# Reshaping a minibinder against GreA, swap by swap

The target is the transcription elongation factor GreA from Eubacteriales, a bacterial protein that helps stalled RNA polymerase resume work.

Target sequence: MAEVYLTKEAYKELEDKLANLKSVGRVEIAKKIQFARSFGDISENSEYDAAREEEAILEQEITQIEETLRNAQIISKSATDTSKVGVGANVELYDIDFDEKMTLKIMGSIESDPTTGKISNESPLGKALIGKSKGEEVDVTTPAGIQRYKILSIKY

The starting design is a helical minibinder of 67 residues: MSLEEQIAAVRQAEVEVKEEMARKLRAAKGGADSKRVIDEGNTTLTPLWLELQRLQIMLRRQRRAAQ

Structure prediction before any mutation:
Amino acid sequence: MAEVYLTKEAYKELEDKLANLKSVGRVEIAKKIQFARSFGDISENSEYDAAREEEAILEQEITQIEETLRNAQIISKSATDTSKVGVGANVELYDIDFDEKMTLKIMGSIESDPTTGKISNESPLGKALIGKSKGEEVDVTTPAGIQRYKILSIKY
Amino acid sequence: MSLEEQIAAVRQAEVEVKEEMARKLRAAKGGADSKRVIDEGNTTLTPLWLELQRLQIMLRRQRRAAQ
């Protein structure tokens, strides 16, 4: 099963949501089902069908959150990682051959949008930068050739 | 081609890649397929973005030299 990385705050929020769904949410659904059944055994009881659908959705959400928490690994915004490029870093680069600076932000693939400078950690540039420190150089192969960069600063 | 025209061409290429990504995502079958589409798109877009940074620098330098 793939591991899920959560901050301590996000983990706590999911725990609180789960507790609420299991307590308040289940009680509310049970009341809706019991009310719908009070009309007797009606074969075309749309209120009952809707309540059962809602129950199925609630239980699926509960199951998904439980699985997320079971597989979660808590990550820290540790100051010890500010010395190396990682996901979330704002990186200032020196374009060696063009003698000019630029900035970008390293993101996960789903959150990235290279057209706005949010570079995926799985892209060629992102892979080259991950794990590097201030002062290190990276090369990136592009259709126009190899472009060389030096890391000037890393900020989270 | 002028630097302005080159910049416009790169921006158009970015638009076309994003549109193709959107089409592929709508047709994607499952999360693994969606991730593949996103990864391929990001791999294509990143060199375009790098080229755009250089072109914009070249344009700024050209305008400064003309003054």
């Amino acid at each position: 099963m793939a591991e899920v990385y959560l901050t301590k705050e996000a983990y706590k929020e999911l725990e609180d949501k789960l507790a609420n769904l299991k307590s308040v949410g289940r009680v509310e659904i049970a009341k809706k089902i019991q009310f719908a059944r009070s009309f007797g055994d009606i074969s075309e009881n749309s209120e009952y069908d809707a309540a059962r659908e809602e129950e199925a959705i609630l239980e699926q959400e509960i199951t998904q959150i439980e699985e997320t928490l079971r597989n979660a690994q808590i990550i820290s915004k540790s100051a010890t990682d500010t010395s190396k490029v990682g996901v979330g870093a704002n990186v200032e680069l020196y374009d060696i051959d063009f003698d000019e600076k630029m900035t970008l932000k390293i993101m996960g693939s789903i959150e990235s949008d290279p057209t706005t400078g949010k570079i995926s950690n799985e892209s060629p540039l992102g892979k080259a930068l991950i794990g590097k420190s201030k002062g290190e150089e990276v090369d990136v192969t592009t259709p126009a050739g190899i472009q060389r960069y030096k890391i000037l600063s890393i900020k989270y | 081609m002028s630097l302005e025209e080159q910049i416009a061409a790169v921006r158009q290429a970015e638009v076309e890649v994003k549109e193709e990504m959107a089409r592929k995502l709508r047709a994607a079958k499952g999360g693994a397929d969606s991730k593949r589409v996103i990864d391929e798109g990001n791999t294509t877009l990143t060199p375009l973005w790098l080229e755009l940074q250089r072109l914009q620098i070249m344009l700024r330098r050209q305008r400064r030299a003309a003054q």

The site on GreA combines an acidic stretch (D95 to E100), a nonpolar patch (M102, L104, I119, L125) and loops around P114 and P143. The starting binder lays its second helix across this surface, while its first helix reaches the target's D113 and T115.

Every structure and every effect on binding described here comes from computation, and none is measured. Each round makes one swap in the best design so far and compares the result with that design.

## 1. What does I57->F do in the binder's second helix?

Prediction: Affinity is computed to be far lower, and the swap is dropped. The binder's I57 rests against the target's E100, but with phenylalanine there the complex cannot be modelled with confidence. A rigid aromatic ring may be too bulky for this spot beside the acidic stretch.

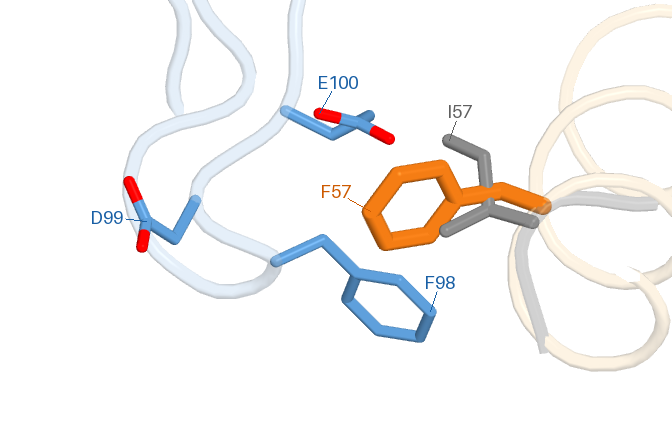
I57->F beside the target's F98, D99 and E100, with the old side chain gray, the new one orange and target residues blue. These views use one predicted model apiece and draw its polar contacts as dashes; the description keeps to bonds found in a majority of the models.

## 2. How does the design fare with T43->D, earlier in the same helix?

Prediction: It scores above the starting design and becomes the best design so far, so D43 is carried forward. Threonine lies against the target's P124, whereas aspartate only grazes E122, S123 and P124. These contacts do not explain the gain, especially as the swap puts a negative charge near the acidic E122.

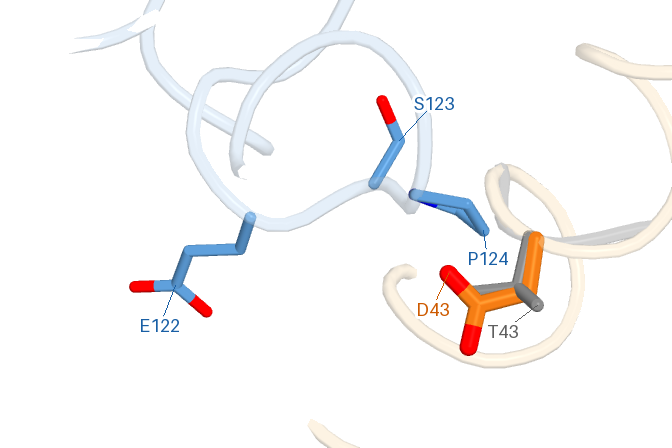
T43->D with the target's E122, S123 and P124.

## 3. What follows from R54->G in the second helix?

Prediction: Predicted affinity is much lower, so arginine stays. The binder's R54 forms a salt bridge with the target's D95 and lies against F98 and Q147. Glycine can do neither, and the binder settles in a different pose, with G54 just brushing the target's T142, P143 and A144. The swap probably removes an anchor, and glycine may also loosen the helix.

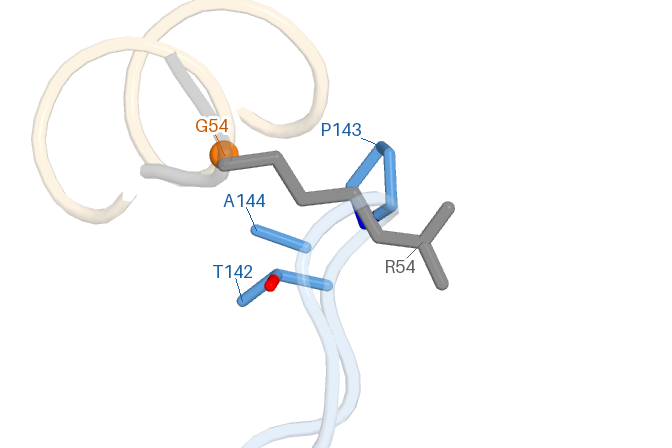
R54->G with the target's T142, P143 and A144.

## 4. What is the effect of N42->W in the second helix?

Prediction: The variant scores far below the best design so far and is set aside. The binder's N42 hydrogen-bonds to the target's S112 and fits against P114 and S120. With tryptophan, no reliable binding arrangement emerges. The large ring likely cannot fit where a short amide meets these small polar side chains.

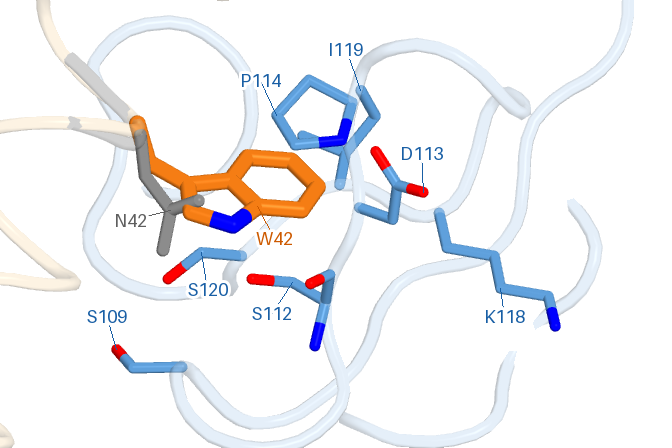
N42->W among target residues including S109, S112, P114 and S120.

## 5. How does L50->T, midway along the second helix, change things?

Prediction: Modelled affinity is far lower, and leucine is retained. The binder's L50 nestles against the target's M102 and L125, while the threonine variant has no dependable placement on the target. Threonine is shorter, partly polar and branched next to the backbone, so it plausibly fills this nonpolar patch poorly.

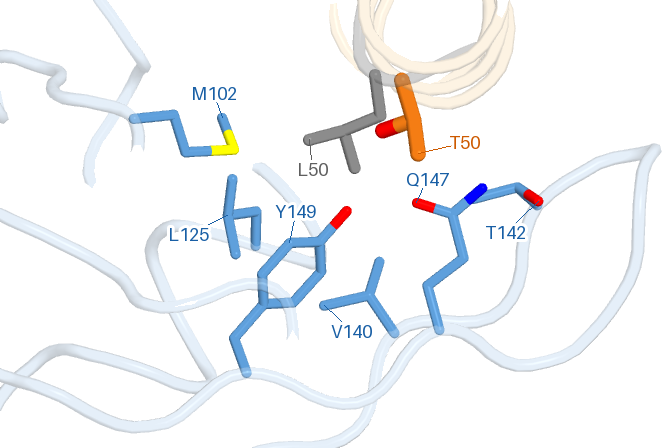
L50->T among target residues including M102, L125 and V140.

## 6. What comes of Q53->V, one helical turn further on?

Prediction: The variant scores about level with the best design so far, which keeps its glutamine. The binder's Q53 hardly reaches the target's M102, and valine makes firmer contact with it. Elsewhere, the binder's W49 loses its hydrogen bond to the backbone of the target's P114. The two changes may offset each other.

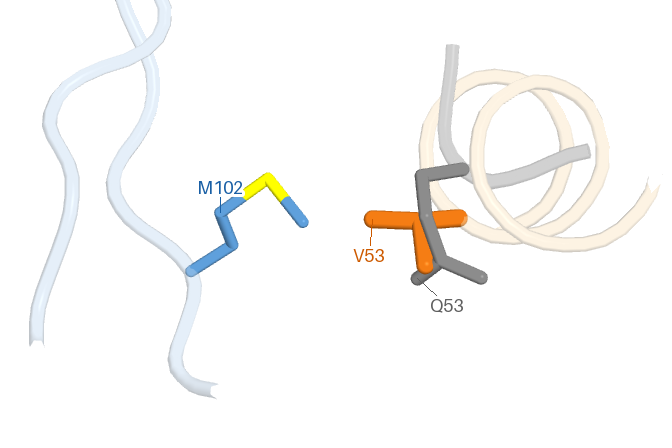
Q53->V next to the target's M102.

## 7. What happens with R54->M in the second helix?

Prediction: Expected affinity is far lower, and the swap is not taken up. Methionine keeps a long, flexible chain that could in principle lie against the target's F98, but it has no charge to pair with D95. The model cannot place this variant confidently. Together with the glycine result, this suggests that arginine's charged tip matters and that length alone is not enough.

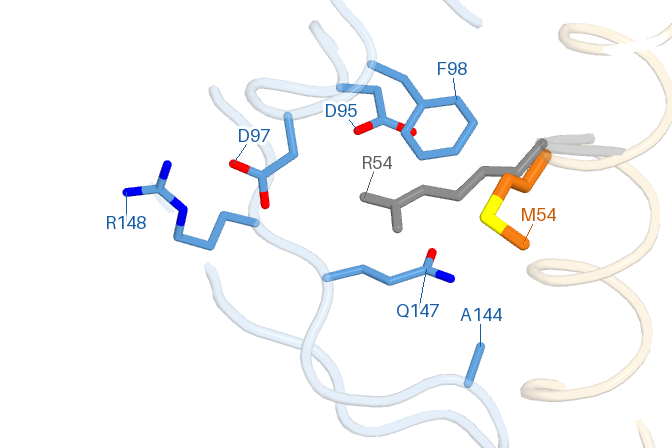
R54->M among target residues including D95, F98 and Q147.

## 8. What does K18->I do in the binder's first helix?

Prediction: This design scores well below the best design so far and is discarded. The binder's K18 makes a salt bridge with the target's D113, and it both hydrogen-bonds to T115 and rests on it. Isoleucine offers neither a charge nor a side-chain hydrogen bond, which may be why the variant's position on the target is left uncertain.

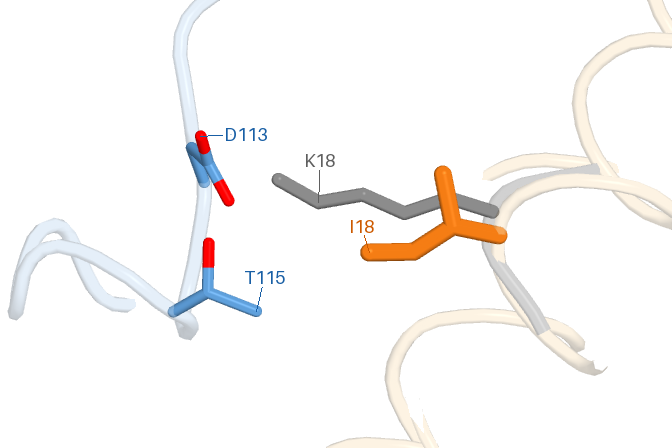
K18->I with the target's D113 and T115.

## 9. How does the binder respond to E14->A, also in the first helix?

Prediction: Its predicted affinity is much lower, so glutamate remains. The binder's E14 leans on the target's T115, which alanine scarcely reaches, and a new contact between the binder's Q53 and the target's M102 does not make up the difference. The visible loss is small for so large a drop. One untested possibility is that E14 also steadies the binder's K18, a turn away.

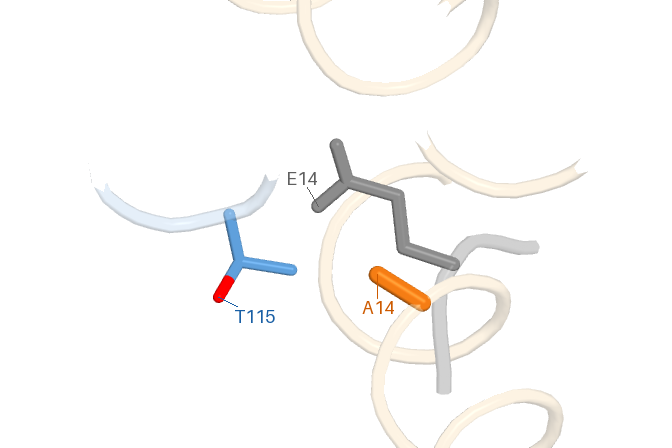
E14->A next to the target's T115.

## 10. What is the result of L50->W in the second helix?

Prediction: The result scores far below the best design so far, which is unchanged. Leucine's fit against the target's M102 and L125 gives way to a complex that cannot be modelled reliably. Tryptophan is largely nonpolar but much bigger. Since the smaller threonine also fares badly, this space appears to select for size and shape.

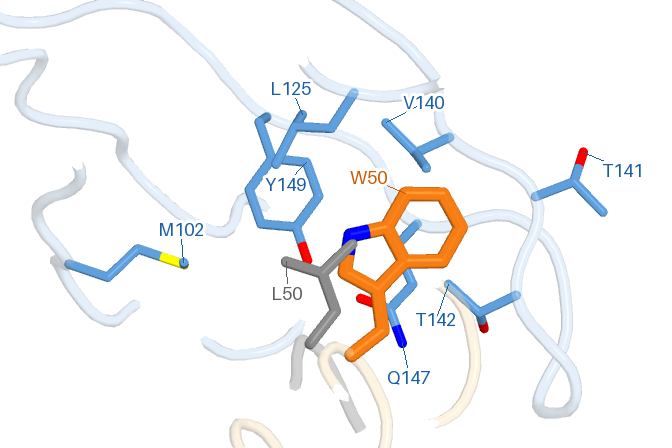
L50->W among target residues including M102, L125 and Y149.

## 11. What does K18->N bring to the first helix?

Prediction: It brings a far lower computed affinity, and lysine stays. Asparagine can form hydrogen bonds, but it is short and neutral, so it cannot reproduce lysine's salt bridge with the target's D113. As with isoleucine, no convincing complex is found. Both results point to a need for reach and positive charge, though they do not separate the two.

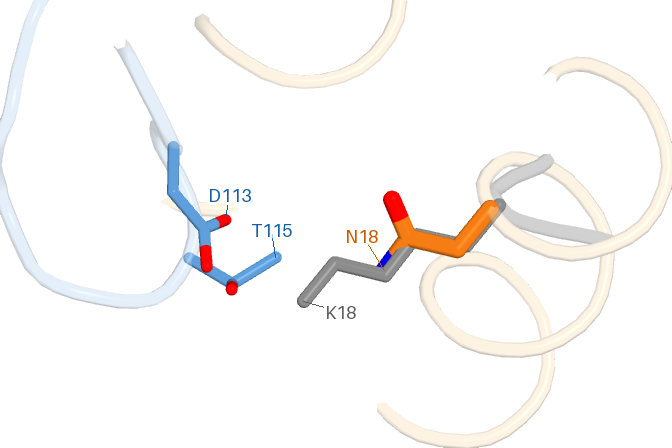
K18->N with the target's D113 and T115.

## 12. How does L50->I play out in the second helix?

Prediction: The variant scores below the best design so far, though by less than the threonine and tryptophan variants, and is not kept. Isoleucine only skims the target's M102, L125, Q147 and Y149, where leucine sits firmly on the first two.

The binder's L45 gains a contact with the target's T115, but three others disappear: binder P47 with target T142, binder R54 with target Q147, and the hydrogen bond from binder R61 to the target's D99 backbone. Isoleucine is the same size as leucine, so its earlier branch point probably shifts how the helix sits.

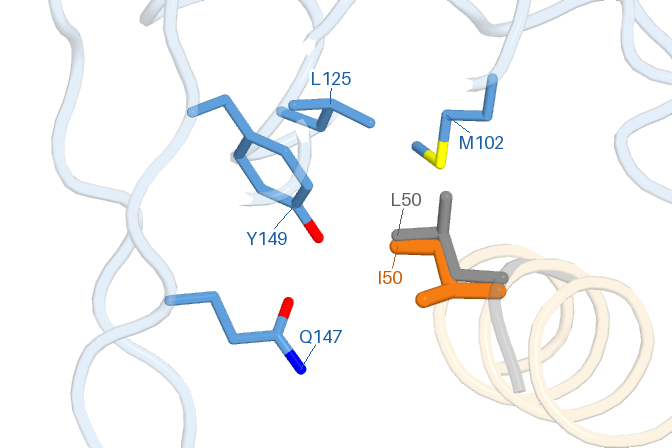
L50->I with the target's M102, L125, Q147 and Y149.

## 13. What difference does Q53->L make in the second helix?

Prediction: Predicted affinity is lower, and glutamine is kept. Like valine, leucine presses on the target's M102, which the binder's Q53 only brushes. That added contact does not account for the decline. Neither swap improves the design, so a nonpolar side chain here seems to offer no advantage in itself.

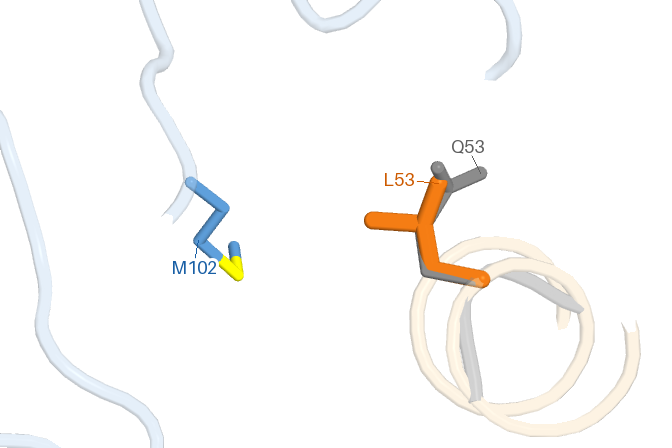
Q53->L next to the target's M102.

## 14. Where does N42->Q leave the design?

Prediction: It scores far below the best design so far, so asparagine is retained. Glutamine carries the same amide on a chain one carbon longer, yet the variant yields no trustworthy binding arrangement. The binder's N42 seems to have just the reach needed to hydrogen-bond with the target's S112 while tucked against P114 and S120. Tight spacing would explain the tryptophan result too.

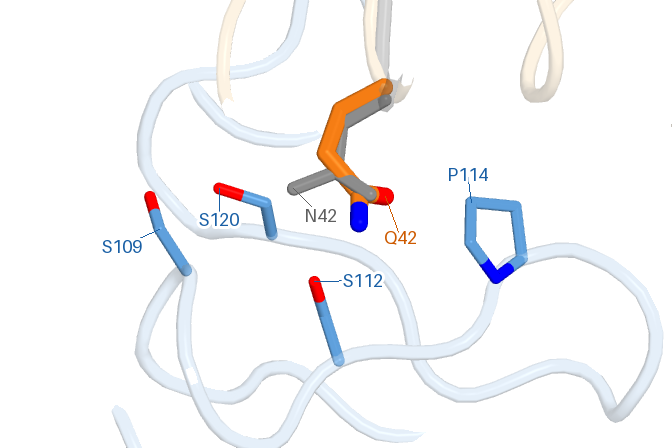
N42->Q with the target's S109, S112, P114 and S120.

## 15. What does P47->Y do in the second helix?

Prediction: Predicted affinity is far higher, and this becomes the best design so far, carrying both D43 and Y47. Proline touches the target's T142 and P143, and tyrosine keeps those contacts while extending to P124. Elsewhere, the binder's Q53 gains contact with the target's M102, and the binder's T46 loses contact with the target's L125.

Aromatic rings pack well against prolines, so bridging the target's P124 and P143 is a plausible source of the gain. Removing a proline from within the binder's helix may help as well.

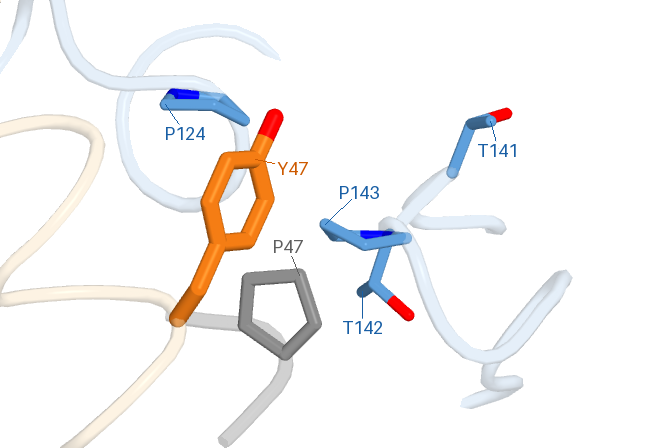
P47->Y with the target's P124, T141, T142 and P143.

## 16. What follows from I57->P in the second helix?

Prediction: Modelled affinity is about the same, and isoleucine stays. Proline rests on the target's E100 just as the binder's I57 does. It usually disturbs a helix, but no clear cost appears here. Given the phenylalanine result, this position seems to accept a compact side chain more readily than a large ring.

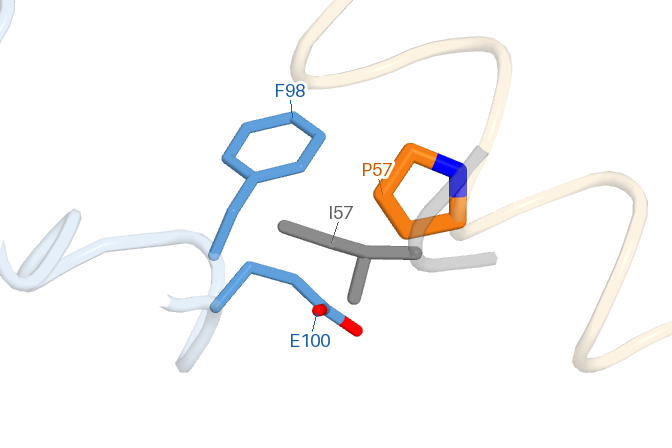
I57->P with the target's F98 and E100.

## Which design comes out best overall?

The best design combines T43->D and P47->Y. It scores far above the starting design, and its interface is predicted with confidence.

Final sequence: MSLEEQIAAVRQAEVEVKEEMARKLRAAKGGADSKRVIDEGNDTLTYLWLELQRLQIMLRRQRRAAQ

In this model the binder's D43 rests on the target's P124. The binder also meets a helical part of the target, with binder L25 and R26 against target I57, binder R26 against target E53, and binder S34 hydrogen-bonded to target Q60.

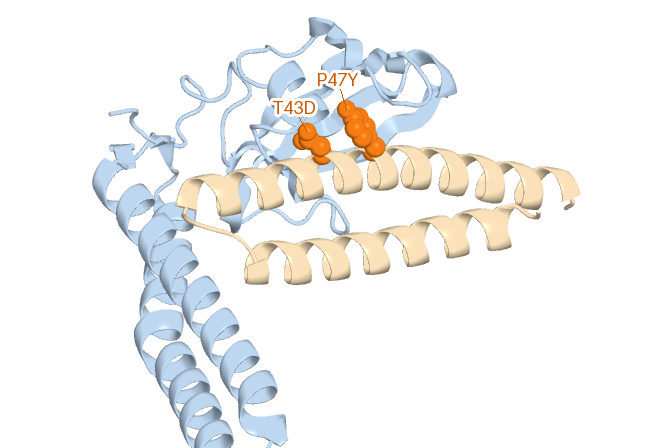
The whole final complex, with the target pale blue, the binder pale orange and the side chains changed by T43->D and P47->Y as orange spheres.

## What does GreA want from a binder?

The predictions favor long, positive side chains facing the target's aspartates, with binder K18 at target D113 and binder R54 at target D95. The binder's R60 and R61 also pair with the target's E100, though neither is varied here.

In the middle of the interface, the predictions favor exact shapes. The binder's position 42 does best with a short amide by the target's S112, position 50 with leucine by L125, and position 47 with tyrosine across P124 and P143. The binder's W49 spans the target's M102, L104, P114 and I119 and looks central, but it too is untested. Glutamate at binder position 14 and aspartate at 43 are preferred for less clear reasons.

The changes the predictions disfavor in the binder are removing the charge at 18 or 54, shortening 14 to alanine, enlarging 42, altering the size or branching of 50, and putting a large ring at 57. Valine or leucine at 53 adds contact without any predicted gain in affinity.